# Designing a nanobody against a type III pantothenate kinase

Target, a type III pantothenate kinase from a Betaproteobacteria bacterium (possibly a single domain): MILVLDCGNSRLKWGLAGPHGWVSQGNVANQEIGTLALRDWQNLPRPARVVGVNVAGEATRVRVEAQLDRRAPPRC

Starting nanobody: QVQLVESGGGLVQAGGSLRLSCAASGYTSRIKAVGWYRQAPGKERELVAGILLAVGWTYYADSVKGRFTISRDNAKNTVYLQMNSLKPEDTAVYYCAAGFFDGGLTLYWGQGTQVTVSS

Folding the sequences together gives this model.
Amino acid sequence: MILVLDCGNSRLKWGLAGPHGWVSQGNVANQEIGTLALRDWQNLPRPARVVGVNVAGEATRVRVEAQLDRRAPPRC
Amino acid sequence: QVQLVESGGGLVQAGGSLRLSCAASGYTSRIKAVGWYRQAPGKERELVAGILLAVGWTYYADSVKGRFTISRDNAKNTVYLQMNSLKPEDTAVYYCAAGFFDGGLTLYWGQGTQVTVSS
């Protein structure tokens, strides 16, 4: 499964992609990205990869990474 | 494998303060995020405050900004919610939950503590 991130100016869009399409997807205001593990991402399967598109800067990457048990940050 | 115990709830007059504690036991070193939630009778559970432990980033719902403060004591494996300027609409059962990575994103819940704010 692949977690796909699209880091817009005001909102982060996200989707968990499986072999047959989207398993789960949503979006969150940029100032609330750190709540994903406490809301939208609870009980999600562990993604094998995290892929990011668009710019969101270091703060978004750090907040996403802090919620995931992964070394490689997303490219936002 | 992780147990959470909330404490510090009770009856308080409007304008008063309470401090909730969420004490974690078990394999606590893997916890990444902690949230305080509340659920009033007949309403959905809502996230009121959260903290990302690795970086110290905090979140507050608009209804509690400026009144509630989330904090942590790593030596005690405890997260606190300081609730000031309490209002009757803050009356709810308060739950803490912790994000734990083991094969996926897992959220572990406490049993809750009642907060009642009288006018």
């Amino acid at each position: 499964m692949i977690l796909v991130l699209d880091c817009g100016n005001s909102r982060l869009k996200w989707g968990l992609a499986g072999p047959h399409g989207w398993v789960s997807q949503g979006n969150v205001a940029n100032q609330e990205i750190g709540t994903l593990a406490l809301r939208d991402w609870q009980n999600l399967p562990r993604p094998a990869r995290v892929v990011g598109v668009n710019v969101a800067g270091e703060a978004t990457r750090v907040r996403v990474e802090a919620q995931l048990d992964r070394r490689a940050p997303p490219r936002c | 494998q992780v147990q959470l115990v909330e404490s510090g709830g009770g009856l308080v007059q409007a304008g008063g303060s309470l401090r909730l504690s969420c004490a974690a036991s078990g394999y606590t070193s893997r916890i990444k995020a902690v949230g305080w939630y509340r659920q009033a009778p007949g309403k959905e559970r809502e996230l009121v405050a959260g903290i990302l432990l690795a970086v110290g980033w905090t979140y507050y719902a608009d209804s509690v900004k400026g009144r509630f403060t989330i904090s942590r004591d790593n030596a005690k494996n405890t997260v606190y919610l300081q609730m000031n300027s309490l209002k009757p609409e803050d009356t709810a059962v308060y739950y803490c939950a912790a994000g734990f990575f083991d094969g996926g994103l897992t959220l572990y819940w406490g049993q809750g503590t009642q907060v009642t704010v009288s006018s």

The target site comprised two stretches, Gln31 to Pro47 and Val62 to Arg70, each part helix and part loop. Residues are numbered sequentially along each chain, without an antibody numbering scheme.

All structures and binding outcomes here were computed, and none was tested by experiment. Each design was made from the running best and compared with it. The starting nanobody, which filled that role first, could not be placed reliably on the target.

## 1. G50E+T106R

G50E+T106R was predicted to weaken binding. It put a negative charge in the binder's CDR2 and a positive one in CDR3, replacing small, neutral residues. Neither parent nor variant had a dependable pose, so no contact could explain the decline.

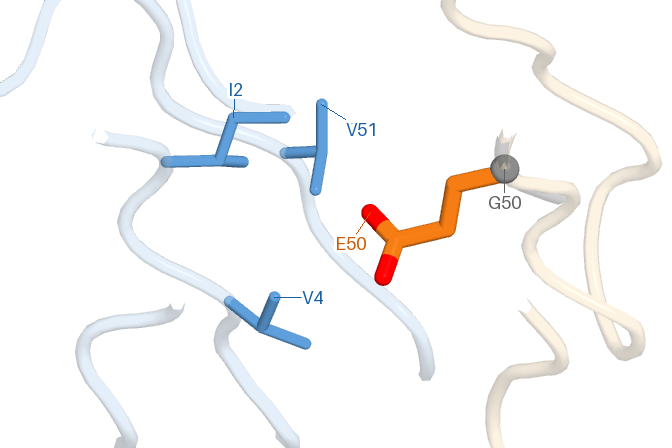
G50E near target Ile2, Val4 and Val51, with the old binder laid onto the new pose; the old side chain is gray, the new one orange and target residues blue. These views use one predicted model apiece and draw its polar contacts as dashes; only those that persist from model to model count as bonds in the text.

## 2. W57Y

W57Y, in CDR2, was computed to be unfavorable. Tyrosine kept an aromatic ring while offering less surface and adding a hydroxyl. The binder's position remained uncertain, leaving the cause unknown.

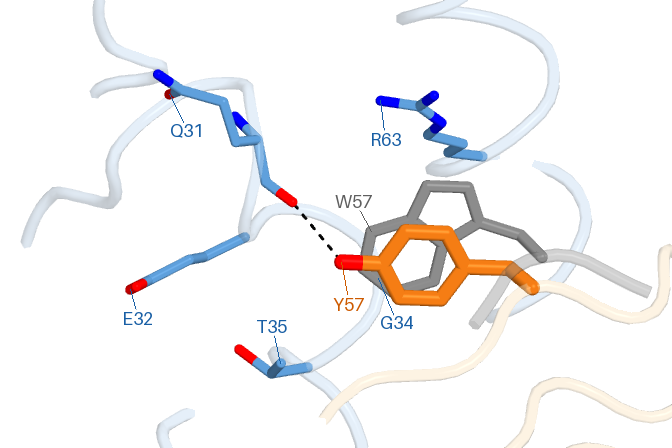
W57Y with target Gln31, Glu32, Gly34, Thr35 and Arg63.

## 3. F101Y+G104E

The CDR3 pair F101Y+G104E was predicted to diminish binding. One mutation added a hydroxyl to a ring, and the other replaced a flexible glycine with an acid. With no trustworthy contacts, their effects could not be told apart.

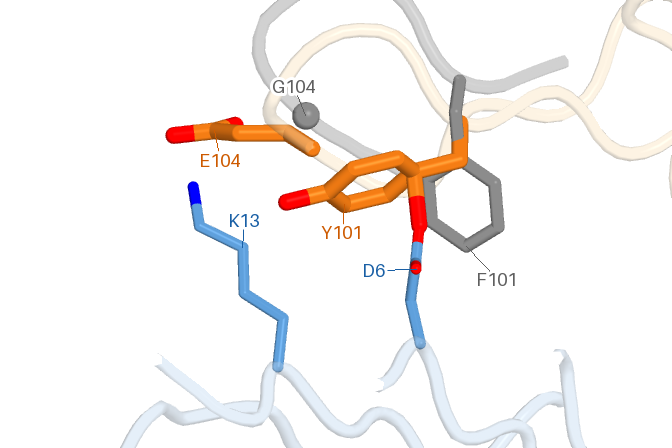
F101Y+G104E with target Asp6 and Lys13, the old binder laid onto the new pose.

## 4. A33Y+V34L

With A33Y+V34L, binding was predicted to weaken. Both mutations enlarged side chains in CDR1, but the model again found no convincing arrangement from which to read a reason.

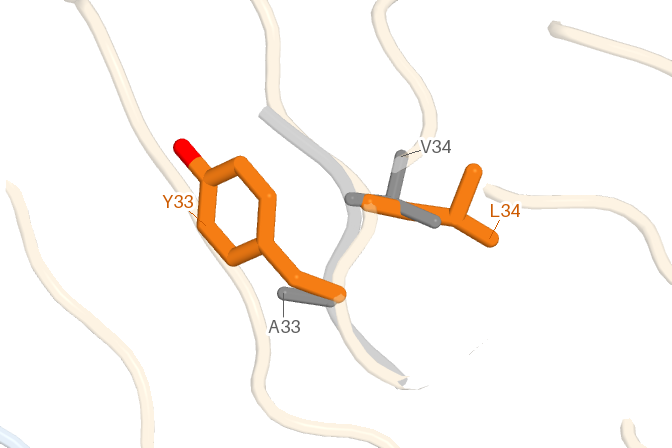
A33Y+V34L, the old binder laid onto the new pose, with no target residue close enough to draw.

## 5. R30K+W57N

R30K+W57N was computed to be unfavorable. It preserved a positive charge in CDR1 and exchanged the large CDR2 ring for a small amide. The pose stayed unresolved, so neither change could be singled out.

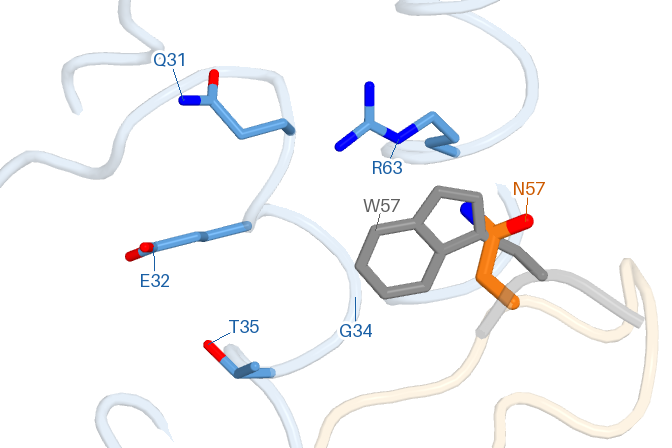
W57N with target Gln31, Glu32, Gly34, Thr35 and Arg63.

## 6. W57R

W57R was predicted to weaken binding. A flexible, positively charged side chain replaced the CDR2 tryptophan, again without an interpretable interface. The starting nanobody remained the running best.

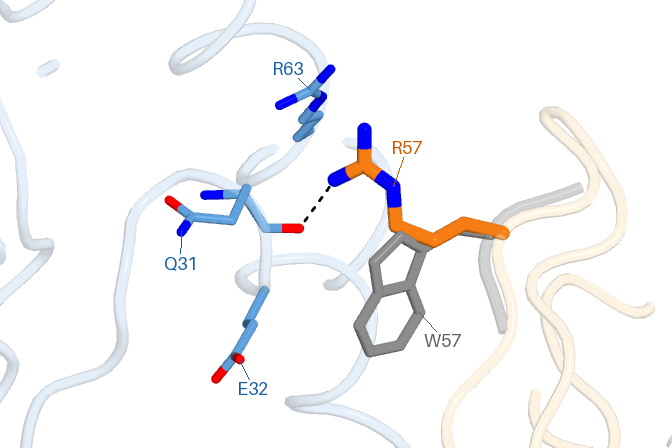
W57R with target Gln31, Glu32 and Arg63, the old binder laid onto the new pose.

## 7. V34I+D102G

V34I+D102G was predicted to strengthen binding and became the running best. A credible pose now appeared. In CDR1, binder Ile34 only grazed target Leu38, while in CDR3 the backbone of Gly102 hydrogen-bonded to target Arg46.

Glycine permits backbone shapes that other residues resist, which may have let CDR3 settle against the target's loop. Isoleucine may have helped through the nanobody's internal packing. Because the mutations arrived together, neither could take the credit alone.

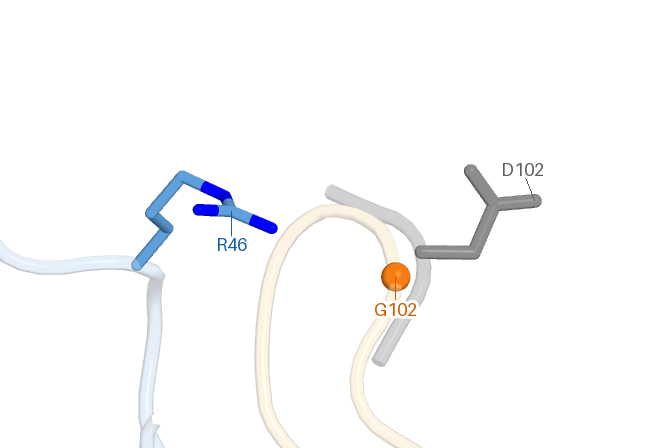
D102G with target Arg46.

## 8. L52Q+F101L

L52Q+F101L was predicted to weaken binding sharply, and the pose was no longer reliable. Binder Leu52 in CDR2 had packed against target Gly34, Arg63 and Gln67, and Phe101 in CDR3 against target Arg46, Leu68 and Asp69.

Even polar residues such as arginine have carbon segments that suit a hydrophobic partner. Making position 52 polar, shrinking position 101, or both probably undermined that packing.

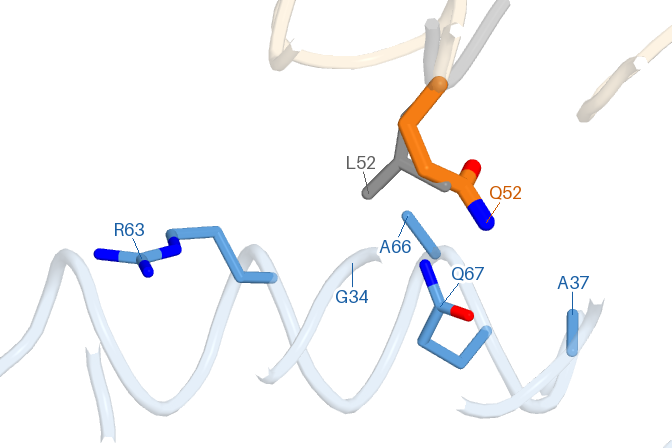
L52Q with target Gly34, Ala37, Arg63, Ala66 and Gln67.

## 9. V55N+L107M

V55N+L107M was computed to be highly unfavorable, leaving no dependable pose. Binder Val55 in CDR2 had rested on target Val62 and Ala66, and Leu107 in CDR3 on target Leu38 and Gln42.

An asparagine amide would find little to hydrogen-bond with on a valine and alanine patch, and methionine lacks leucine's branched shape. Either mismatch could have contributed.

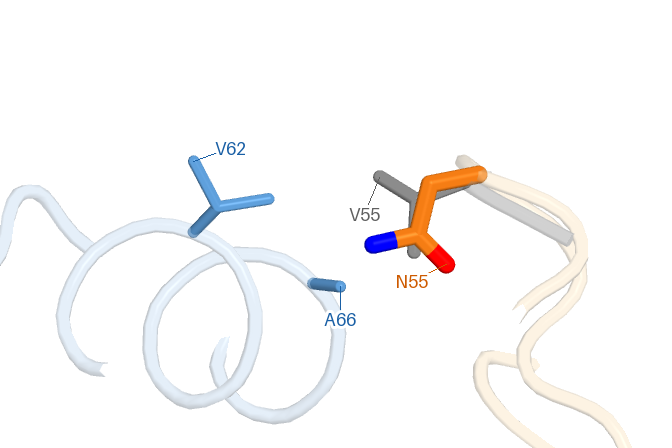
V55N with target Val62 and Ala66, the variant laid onto the earlier design's pose.

## 10. F101W

F101W was predicted to boost binding and was carried forward. Binder Trp101 kept the phenylalanine's packing on target Arg46, Leu68 and Asp69, reached Pro47 as well, and hydrogen-bonded to the backbone of Gln67. The indole's broader face and NH donor plausibly explained the gain.

Elsewhere, binder Arg30 no longer lay near the like-charged target Arg46. Binder Lys32 lost its salt bridge to target Asp69, and binder Tyr59 its hydrogen bond to target Arg39, so the improvement evidently did not depend on keeping those bonds.

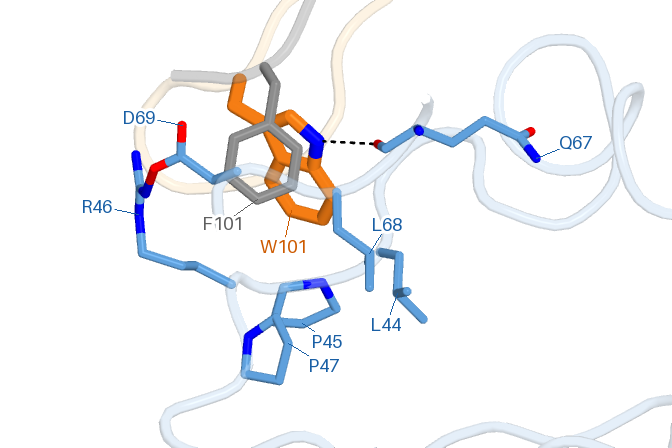
F101W with target Leu44, Pro45, Arg46, Pro47, Gln67, Leu68 and Asp69.

## 11. L52M+G102R

L52M+G102R was predicted to diminish binding greatly, and the binder could no longer be placed with confidence. Its Leu52 had packed on target Gly34, Arg63 and Gln67, and its Gly102 backbone had bonded to target Arg46.

Arginine at 102 might have restricted the loop or repelled Arg46. Methionine, although hydrophobic, might have fitted less well than leucine. The pair did not distinguish these possibilities.

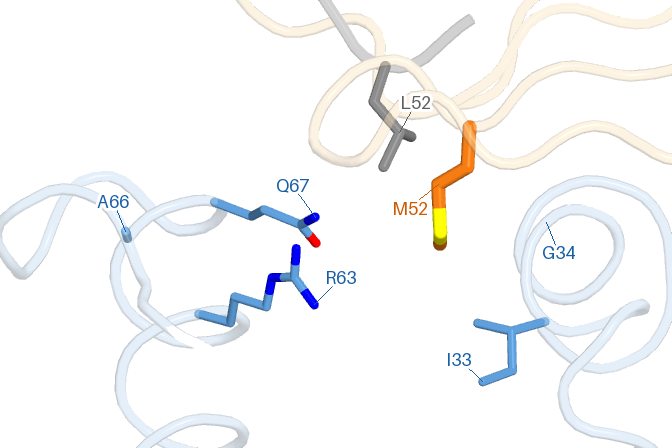
L52M with target Ile33, Gly34, Arg63, Ala66 and Gln67.

## 12. G35D+L107Y

For G35D+L107Y, the computed effect was strongly unfavorable, with no reliable pose remaining. Binder Gly35 in CDR1 had lightly brushed target Leu38, and binder Leu107 had packed on Leu38 and Gln42.

Both mutations thus added bulk near the same target leucine, and one added a charge. Crowding or burial of the aspartate was a plausible cause.

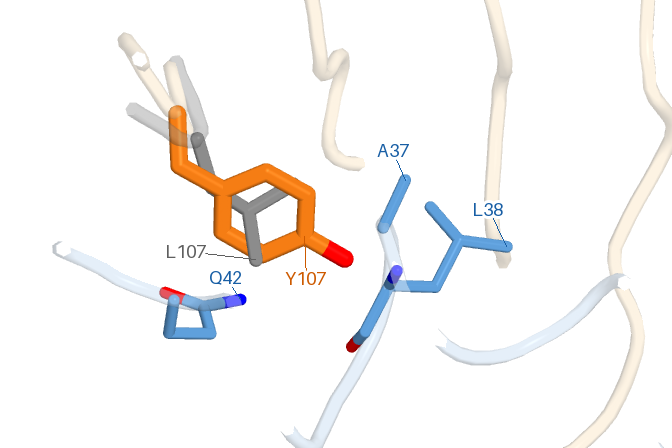
L107Y with target Ala37, Leu38 and Gln42, the variant laid onto the earlier design's pose.

## 13. G56P+W57Y

G56P+W57Y, in CDR2, was predicted to strengthen binding and became the running best. Binder Gly56 had made no persistent contact, and Pro56 just reached target Arg63. Binder Trp57 had packed on target Gly34, Thr35 and Arg63. Tyr57 instead packed on Gln31, Glu32, Gly34 and Arg63, and hydrogen-bonded to the backbones of Gln31 and Gly34. Binder Val55 also gained packing on target Arg63.

Proline may have stiffened the loop while tyrosine paired with exposed target backbone. W57Y alone had been computed to be unfavorable in design 2, so any benefit from it apparently depended on Pro56, the mutations accepted in between, or both.

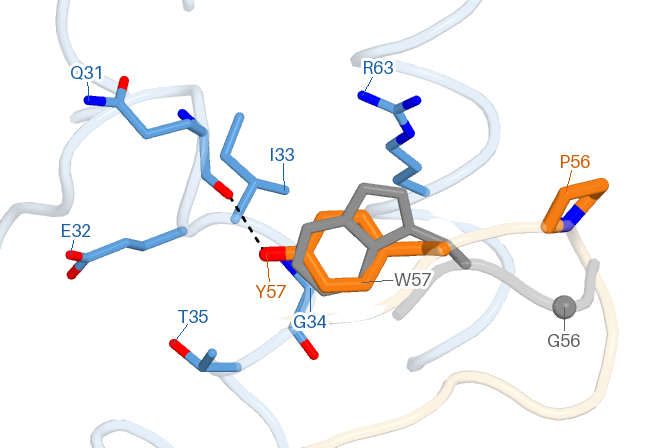
G56P+W57Y with target Gln31, Glu32, Ile33, Gly34, Thr35 and Arg63.

## 14. L105W

L105W, in CDR3, left predicted binding about the same and was not kept. Binder Leu105 had packed on target Ala37 and Trp41, with backbone-to-backbone hydrogen bonds to Asn43 and Leu44. Trp105 retained these, added packing on target Leu44 and Pro47, and bonded to the backbone of target Gln67.

However, binder Trp101 lost its own bond to Gln67, and binder Arg30 again approached target Arg46. The gains and losses seem to have canceled.

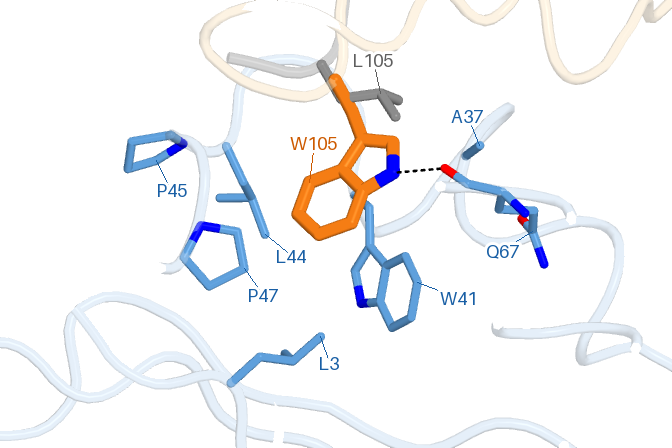
L105W with target Leu3, Ala37, Trp41, Leu44, Pro45, Pro47 and Gln67.

## 15. G99A+L105W

G99A+L105W was computed to be roughly neutral, so the running best stood. In CDR3, binder Gly99 had lacked a consistent contact, whereas Ala99 packed on target Ala37. Binder Trp105 made the same contacts as in design 14 and also reached target Leu68.

Once more, Trp105 gained the bond to the target's Gln67 backbone as Trp101 lost it, suggesting that the tryptophans competed for one partner.

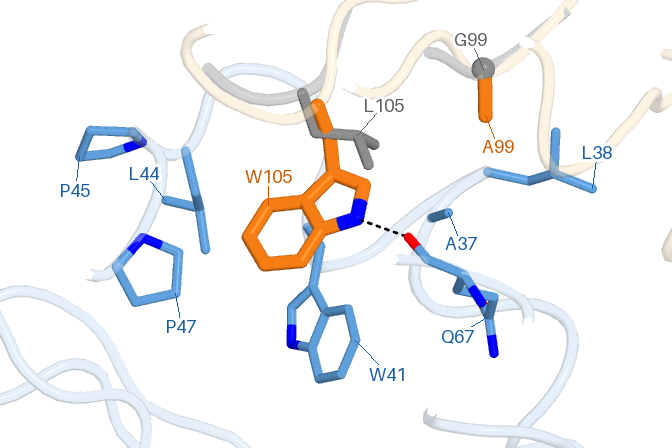
G99A+L105W with target Ala37, Leu38, Trp41, Leu44, Pro45, Pro47 and Gln67.

## 16. K32Y

The single CDR1 mutation K32Y was predicted to weaken binding severely, and confidence in the pose vanished. Binder Lys32 had packed on target Gln67. Its salt bridge to target Asp69 had already gone in design 10, so breaking that bond was an unlikely explanation. A rigid ring may have fitted poorly where a slender chain had lain, or the positive charge may still have helped from a distance.

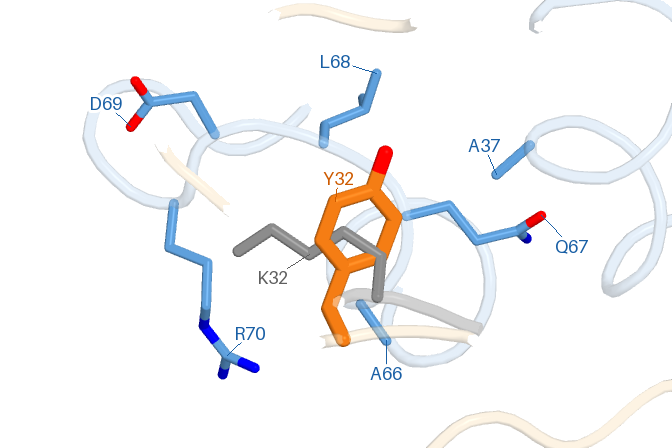
K32Y with target Ala37, Ala66, Gln67, Leu68, Asp69 and Arg70.

## 17. R30S

R30S made no appreciable difference to predicted binding and was not adopted. Neither arginine nor serine at this CDR1 position held a lasting contact with the target, consistent with a residue outside the interface.

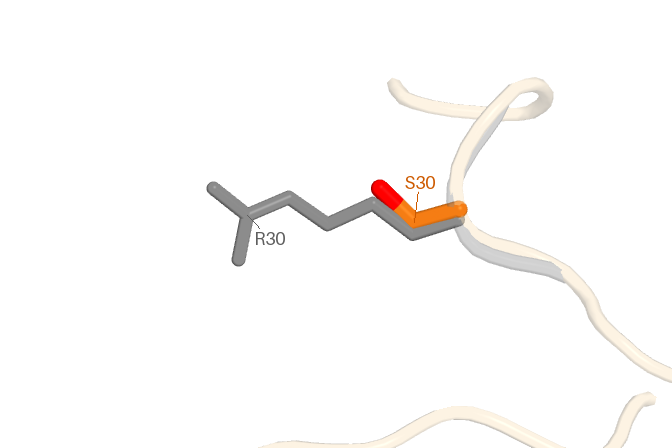
R30S, with no target residue close enough to draw.

## 18. G99A

On its own, G99A was also computed to be about neutral and was not retained. Binder Ala99 packed on target Ala37, where glycine had made no stable contact. The methyl group was tolerated, but apparently added too little to matter.

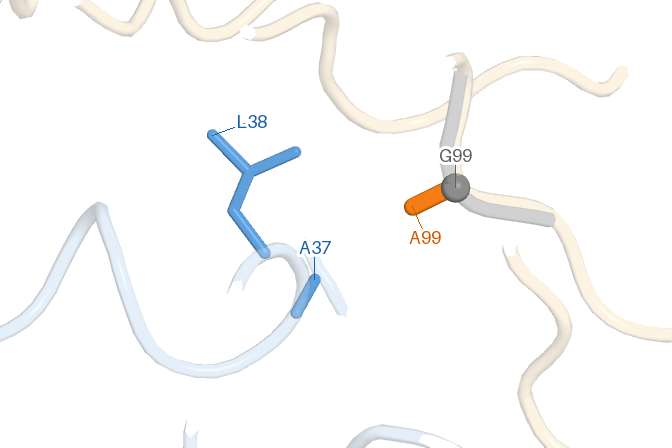
G99A with target Ala37 and Leu38.

## The best design

Design 13 was the overall best, carrying V34I+G56P+W57Y+F101W+D102G. It was predicted to bind far better than the starting nanobody, although confidence in its interface was only moderate.

Final nanobody: QVQLVESGGGLVQAGGSLRLSCAASGYTSRIKAIGWYRQAPGKERELVAGILLAVPYTYYADSVKGRFTISRDNAKNTVYLQMNSLKPEDTAVYYCAAGFWGGGLTLYWGQGTQVTVSS

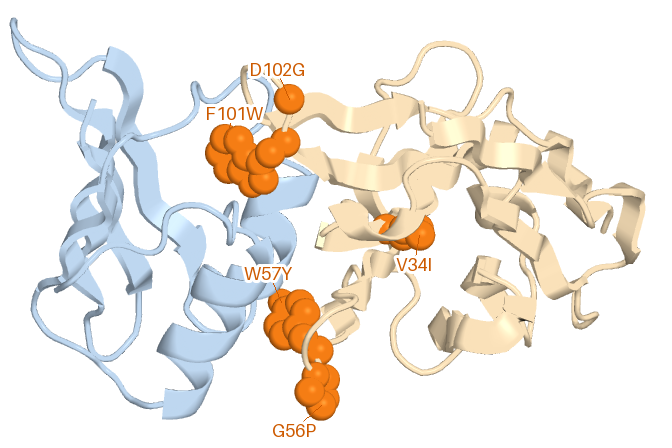
The whole final complex, with the target pale blue, the binder pale orange and side chains that differ from the start as orange spheres.

## What the predictions favor for this target

In CDR3, the predictions favored tryptophan at binder position 101, packing among target Arg46, Pro47, Leu68 and Asp69 and bonding to the Gln67 backbone. This was the only improvement traced to a single mutation. Binder Gly102, Gly103 and Leu105 used their backbones to bond with target Arg46, Asn43 and Leu44, suggesting a need for a loop that can approach closely. Position 105 accepted leucine or tryptophan about equally.

In CDR2, the favored combination was Pro56 with Tyr57, whose ring and hydroxyl suited the target's Gln31 to Gly34 stretch. Beside them, the branched hydrophobic Leu52 and Val55 covered the helical face around target Arg63. In CDR1, the predictions preferred lysine to tyrosine at position 32, against target Gln67.

Target Leu38 was surrounded by binder Ala33, Leu107 and framework Leu47, while framework Tyr37 bonded to its backbone. Binder Tyr59 packed nearby on target Glu32 and Thr35. The framework residues and Tyr59 were never varied, so their roles rested on the model alone.

The predictions argued against replacing binder Leu52, Val55 or Leu107, placing arginine at 102, or adding bulk and charge near target Leu38, though each warning came from paired mutations. They gave no reward to extra packing from Ala99 or Trp105, and favored hydrophobic side chains of fitting shape combined with hydrogen bonds to the target's backbone.